# Editing a minibinder against a CBS domain-containing protein

Target, a CBS domain-containing protein: MKVSDAMTSQVSVARPTDSIRKVAETMAKVDSGVVPVVDDGKVVGLVTDRDIVLRVVAEGRSFDSAVSEVMSDGEVLSVKEDDVLADATAKMANNQVRRLVVLNDAGNLTGILSLGDVAKDYGAKQVGKTLEEISQEPGEAAH

Starting minibinder: LSEEERRLAVEEARRLARLLVEAKRAGARGIFGGGALEEEARRRIRELLREWERRAEEEGEADEVMSLLARAIIREFVRLMQ

Modelled complex:
């Protein structure tokens, strides 16, 4: 299974100077939990719904502040679309990050891979396969 | 987490978001105690997130549940602050 099989490929982005309010409105509108921050064609950070709630809502930062003030300020780790999903998952665990940006061969952002994506797709494929097998074998309803 | 538990967590998150907005409005009007009320609402939101994260972690669902709650809070804020 490749990274591209599990990643979120339709990604709304923000600029570092966009307001947290604008990003929060985007998250609500498109029902997305993550917004990459892109500057001059490069991903410079990620902002999650959790970041906004913990740092802005709970800690009282202004929604009118620039998103760069609450985004991850460390290295944004990446993988490629064709990378093996299991290796990408190990990379998240080894670096203690919950998300990786996904780049194409040209280095352009094509998606985001999250732990939630991995758990859902990995578990969903297994659950879907199990349900399909049960449906194809009447009277053998396995547990 | 059960569907019932998820629903209860989301409703609690929405209620706390409304409380925080009310507290912020009280503070903006200069009502005495508004700042303390706001800080209490923030504390309860932090505790809600911590409690549900812990429960969801036991089932391997922490990221999903935290995102569910965070988006519920954000949606309430966006709705009420318009």
């Amino acid at each position: 299974m490749k990274v591209s099989d599990a990643m979120t490929s339709q990604v709304s982005v923000a600029r570092p100077t966009d307001s947290i309010r604008k990003v929060a409105e985007t998250m609500a509108k498109v029902d997305s939990g993550v917004v990459p921050v892109v500057d001059d064609g490069k991903v410079v950070g990620l902002v999650t719904d959790r970041d906004i709630v913990l740092r802005v809502v709970a800690e009282g930062r202004s929604f009118d502040s620039a998103v760069s003030e609450v985004m991850s300020d460390g290295e944004v780790l990446s993988v490629k679309e064709d990378d093996v999903l299991a290796d990408a998952t190990a990379k998240m665990a080894n670096n203690q990050v919950r998300r990786l940006v996904v780049l194409n061969d040209a280095g352009n952002l094509t998606g985001i891979l999250s732990l939630g994506d991995v758990a859902k797709d990995y578990g969903a494929k297994q659950v879907g396969k199990t349900l399909e097998e049960i449906s194809q074998e009447p009277g053998e309803a396995a547990h | 987490l059960s569907e019932e538990e998820r629903r209860l967590a989301v409703e609690e998150a929405r209620r706390l978001a409304r409380l925080l907005v009310e507290a912020k409005r009280a503070g903006a009007r200069g009502i005495f105690g508004g700042g303390a009320l706001e800080e209490e609402a923030r504390r309860r939101i932090r505790e809600l997130l911590r409690e549900w994260e812990r429960r969801a972690e036991e089932e391997g669902e922490a990221d999903e549940v935290m995102s569910l709650l965070a988006r519920a809070i954000i949606r309430e804020f966006v709705r009420l602050m318009q």

All structures and binding effects described here were predicted by computation rather than measured.

## R71H/R75V

The R71H/R75V variant matched the starting design in silico and was set aside. On binder helix 3, Arg71 had formed salt bridges with target Asp31 and Asp49, and Arg75 with Asp31. His71 hydrogen-bonded to Asp31 instead, while Val75 rested against target Ala28. These salt bridges therefore appeared replaceable by other contacts.

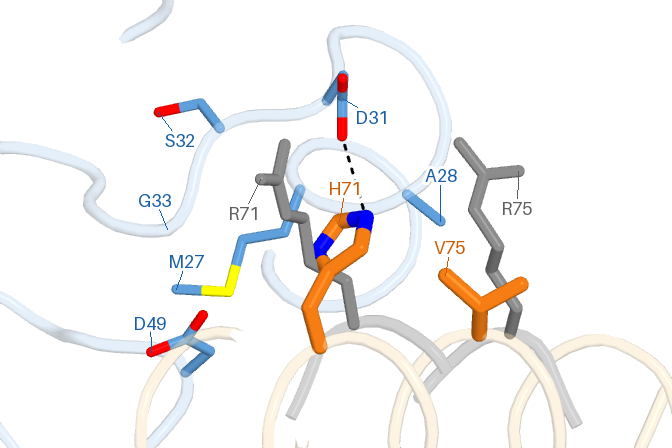
R71H/R75V near target Ala28, Asp31 and Asp49, with old side chains gray, new ones orange and target residues blue. Each close-up shows one of several predicted models, with close polar atoms joined by dashes; a bond that most other predictions lack is treated as absent in the text.

## R42E/R71M

Combining R42E with R71M made no appreciable difference, so the starting design remained the running best. On binder helix 2, Arg42 had hydrogen-bonded to the backbone of target Val57 and touched Gly60, whereas Glu42 lay against target Ala58. Binder Met71 exchanged the arginine's salt bridges for packing against target Met27, Ser32 and Asp49.

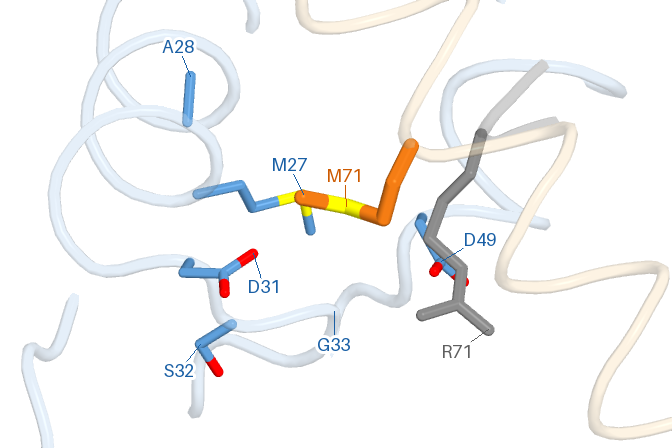
R71M beside target Met27, Asp31, Ser32 and Asp49.

## S67T/V78I

With S67T/V78I on helix 3, the binder underperformed in silico, and both edits were dropped. Ser67 had hydrogen-bonded to target Asp49, which Thr67 only grazed. Val78 had sat against target Ala24 and Glu25, but Ile78 met target Phe63 in a shifted pose, and binder Ile74 lost contact with Ala24. Either added methyl group may have disturbed a close fit.

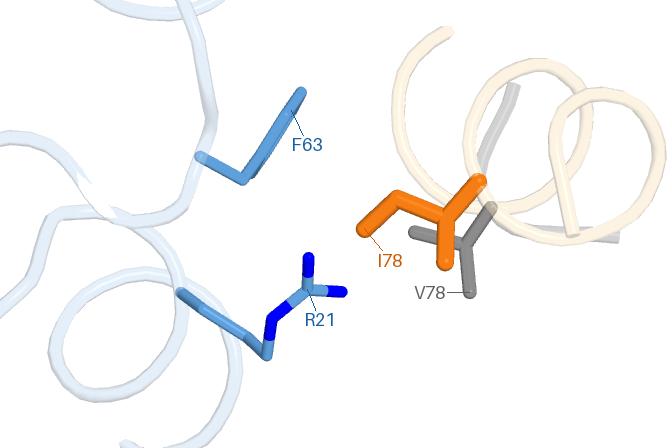
V78I near target Arg21 and Phe63, with the old binder laid onto the new pose.

## S67Y

The single edit S67Y underperformed the starting design in silico and was discarded. The variant could not be placed reliably on the target, so no contacts explained the result. The bulky ring may have been hard to accommodate where serine had bonded to target Asp49, at least in this version of the binder.

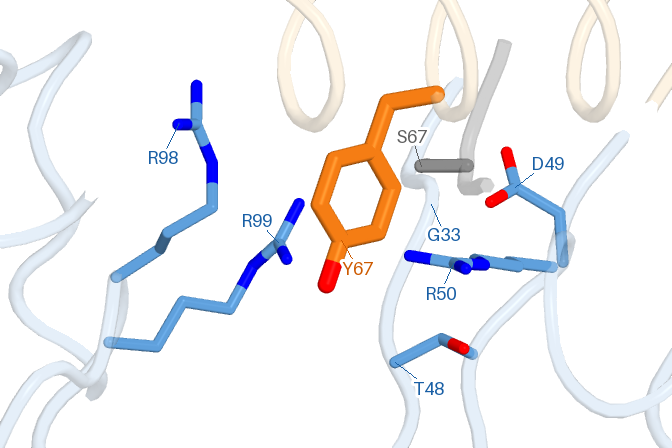
S67Y with target Gly33, Asp49, Arg50 and Arg98.

## R71M

Made alone, R71M outperformed the starting design in silico and became the running best. The binder again gave up this position's salt bridges to target Asp31 and Asp49 and packed against Met27, Ser32 and Asp49. A flexible, nonpolar side chain probably suited this patch because it could be buried without stripping water from a charge. By comparison, R42E seemed to have cancelled this benefit in the earlier pair.

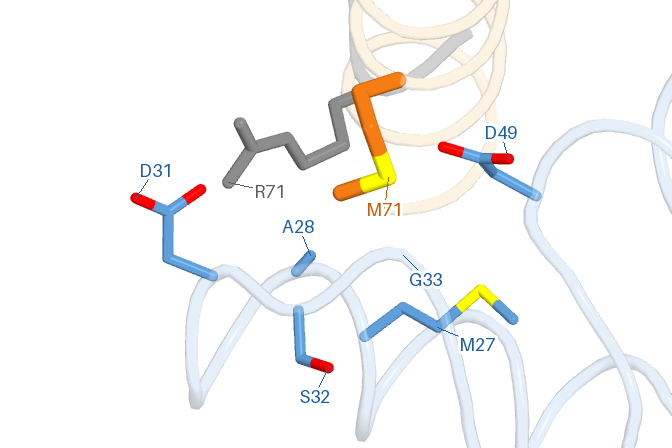
R71M among target Met27, Asp31, Ser32 and Asp49.

## A17S/M81S

The A17S/M81S variant came out level with the running best and was not kept. Position 17, on binder helix 1, had no lasting target contact as either alanine or serine. On helix 3, Met81 and Ser81 alike only brushed target Arg21. Binder Ile73 gained contact with target Val57, without evident benefit.

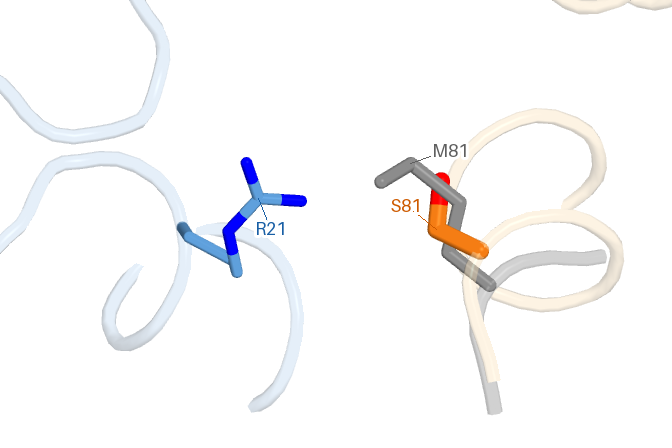
M81S beside target Arg21.

## Q82H

Q82H left computed performance essentially unchanged and was not retained. Gln82, at the binder's C-terminus, had only skimmed target Glu25, and His82 found no steady partner, so there was little to lose. New packing between binder Met81 and target Phe63 brought no clear advantage.

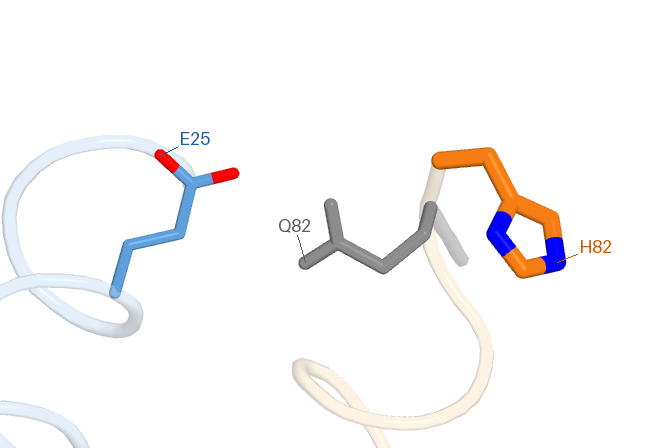
Q82H near target Glu25.

## D63Y/F77E

Together, D63Y and F77E on helix 3 performed about as well as the running best, which stayed in place. Asp63 had formed a salt bridge with target Arg50 and leaned on Arg98; Tyr63 kept the latter contact and hydrogen-bonded to target Arg99. Phe77 had covered target Val57 and Phe63, while Glu77 reached only Phe63. Binder Ile73 picked up Val57, perhaps helping to compensate.

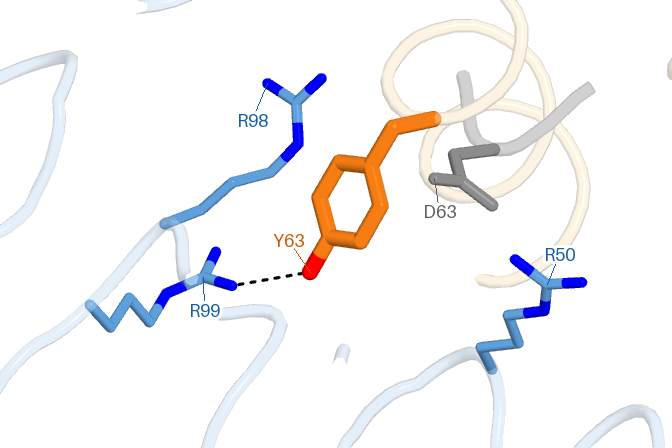
D63Y with target Arg50, Arg98 and Arg99.

## A70F

A70F outperformed the running best in silico and was carried forward with R71M. In the middle of binder helix 3, Ala70 had touched target Asp49 and Val53. Phe70 kept those contacts and extended to target Arg50. The ring probably filled space that alanine left open, lying against the valine and the hydrocarbon portion of the arginine.

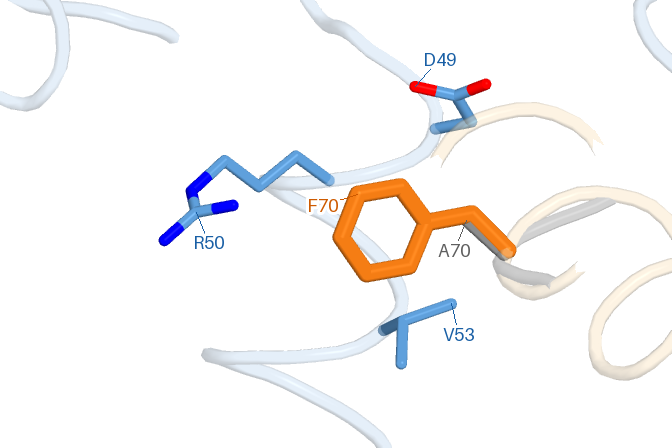
A70F near target Asp49, Arg50 and Val53, with the old binder superimposed on the new pose.

## R50A

The binder edit R50A had no notable effect in silico and was left out. The binder's own Arg50, on helix 2, made no persistent contact with the target, and neither did the alanine replacing it.

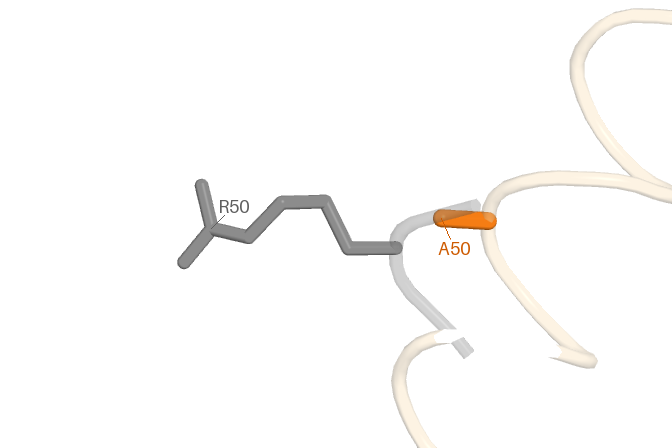
R50A on the binder, with no target residue close enough to draw.

## R75K

R75K tied with the running best and was not adopted. Binder Lys75 preserved the arginine's salt bridge to target Asp31 and added packing against Ala28, while binder Met71 gained contact with Asp31. Either positive side chain apparently served this acidic partner.

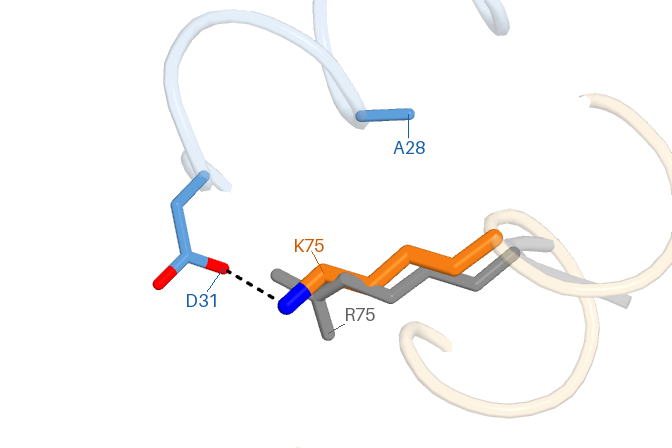
R75K beside target Ala28 and Asp31.

## S67Y with A70F/R71M in place

Repeated on the binder carrying Phe70 and Met71, S67Y performed on a par with the running best and was not kept. In place of serine's hydrogen bond to target Asp49, Tyr67 bonded to the side chain and backbone of target Asp31 and lay against Gly33. Losses elsewhere may have offset this: binder Asp63 stopped packing against target Arg98, and Met71 against Asp49. The effect of tyrosine thus depended on the surrounding binder sequence.

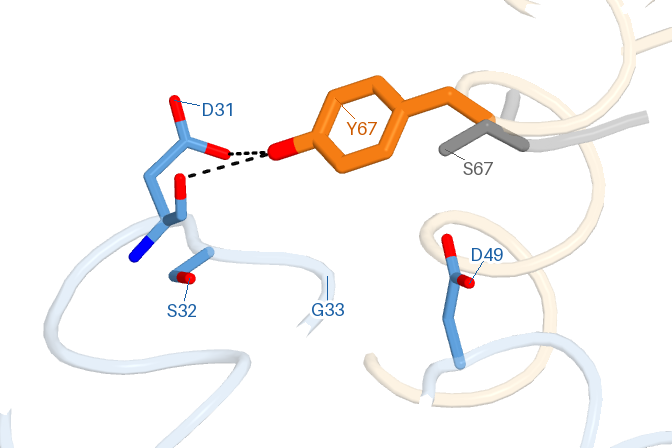
S67Y near target Asp31, Ser32, Gly33 and Asp49.

## E38A/F77I

The E38A/F77I variant outperformed the running best in silico and replaced it. Position 38, on binder helix 2, had no stable target contact before or after. Ile77 met target Val57 and Phe63, as phenylalanine had, and binder Arg75 gained packing against target Ala28. Such similar contacts did not clearly explain the gain, and neither edit was tested alone.

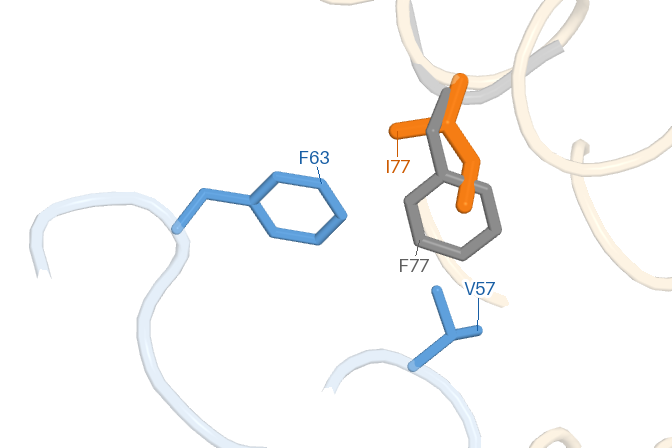
F77I against target Val57 and Phe63.

## E53R

The charge reversal E53R, on helix 2, made little computed difference and was set aside. Binder Glu53 had formed a salt bridge with target Arg50, whereas Arg53 placed a like charge nearby. The expected penalty did not appear, suggesting that this pairing contributed little overall.

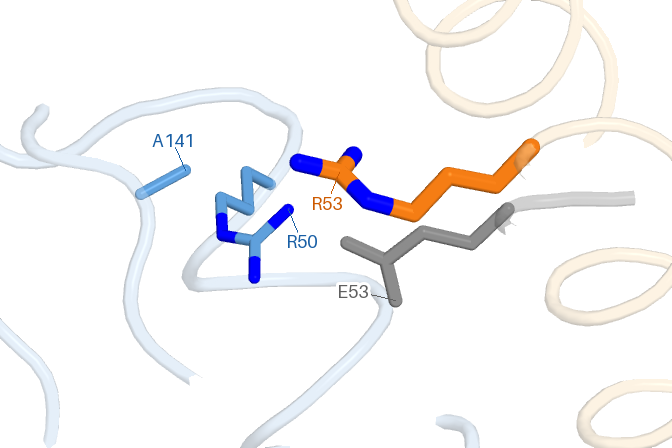
E53R with target Arg50 and Ala141.

## M71T/R75N

M71T/R75N underperformed the running best in silico and was rejected. Binder Thr71 lost methionine's packing against target Met27 and Ser32 and scarcely reached Asp49. Asn75 lost the salt bridge to target Asp31 and only grazed Ala28. The hydrogen bond from binder Ser67 to Asp49 also disappeared. The shorter polar side chains probably left this patch poorly covered, although their separate effects were unresolved.

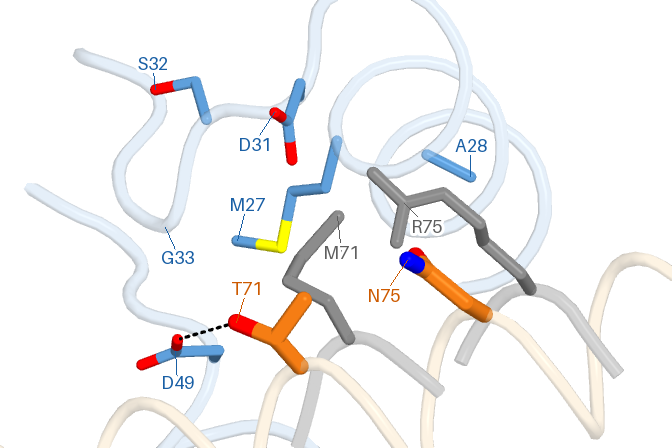
M71T/R75N near target Met27, Ala28, Asp31, Ser32 and Asp49.

## R75K with E38A/A70F/R71M/F77I in place

On the updated binder, R75K again brought no real change and was not retained. Lysine reproduced arginine's contacts with target Ala28 and Asp31, and binder Met71 once more gained contact with Asp31.

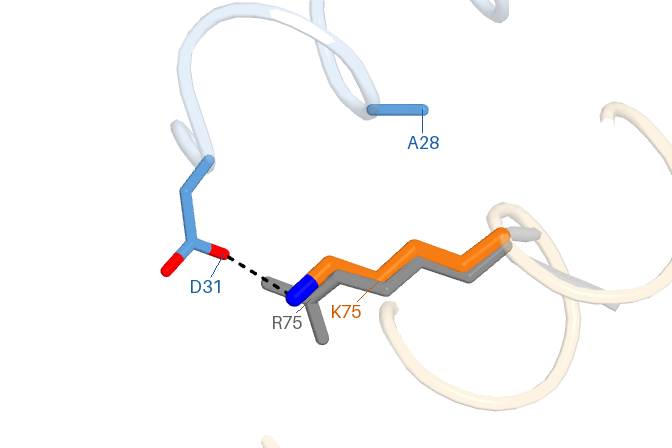
R75K with target Ala28 and Asp31.

## The final design: E38A/A70F/R71M/F77I

The overall best design carried E38A/A70F/R71M/F77I. It outperformed the starting design in silico by a wide margin, and its interface was predicted with confidence.

Final sequence: LSEEERRLAVEEARRLARLLVEAKRAGARGIFGGGALAEEARRRIRELLREWERRAEEEGEADEVMSLLFMAIIREIVRLMQ

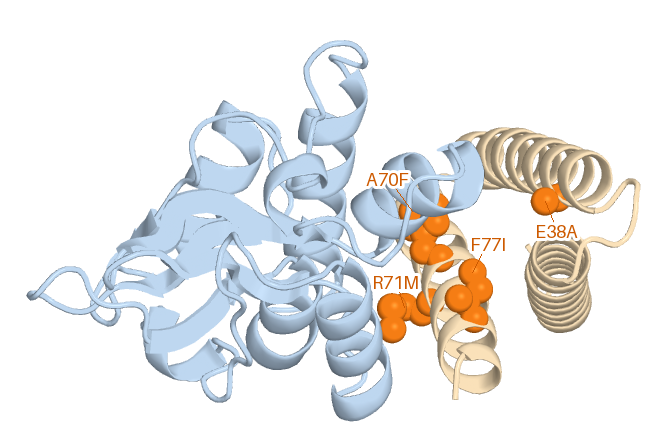
The final complex, with the target pale blue, the binder pale orange and side chains that differ from the start as orange spheres.

## What this target wants from a binder

The predictions favored a largely nonpolar face on binder helix 3. The clearest preferences were an aromatic ring at position 70, against target Asp49, Arg50, Val53 and Leu54, and methionine at 71, against target Met27, Ser32 and Asp49. Binder Ile73, Ile74 and Val78 extended this face across the target surface around Ala24, Ile52 and Val53. Ile77 covered target Val57 and Phe63, although its advantage was seen only together with E38A.

Around this core, the favored design kept binder Ser67 bonded to target Asp49, a long positive residue at 75 facing Asp31, and Arg42 and Arg46 beside target Ala58. The salt bridges from binder positions 53 and 63 appeared replaceable, and edits at the C-terminus changed little.

The predictions argued against short polar residues at both 71 and 75, against S67T/V78I and, by inference, against glutamate at 42. Tyrosine at 67 was at best neutral.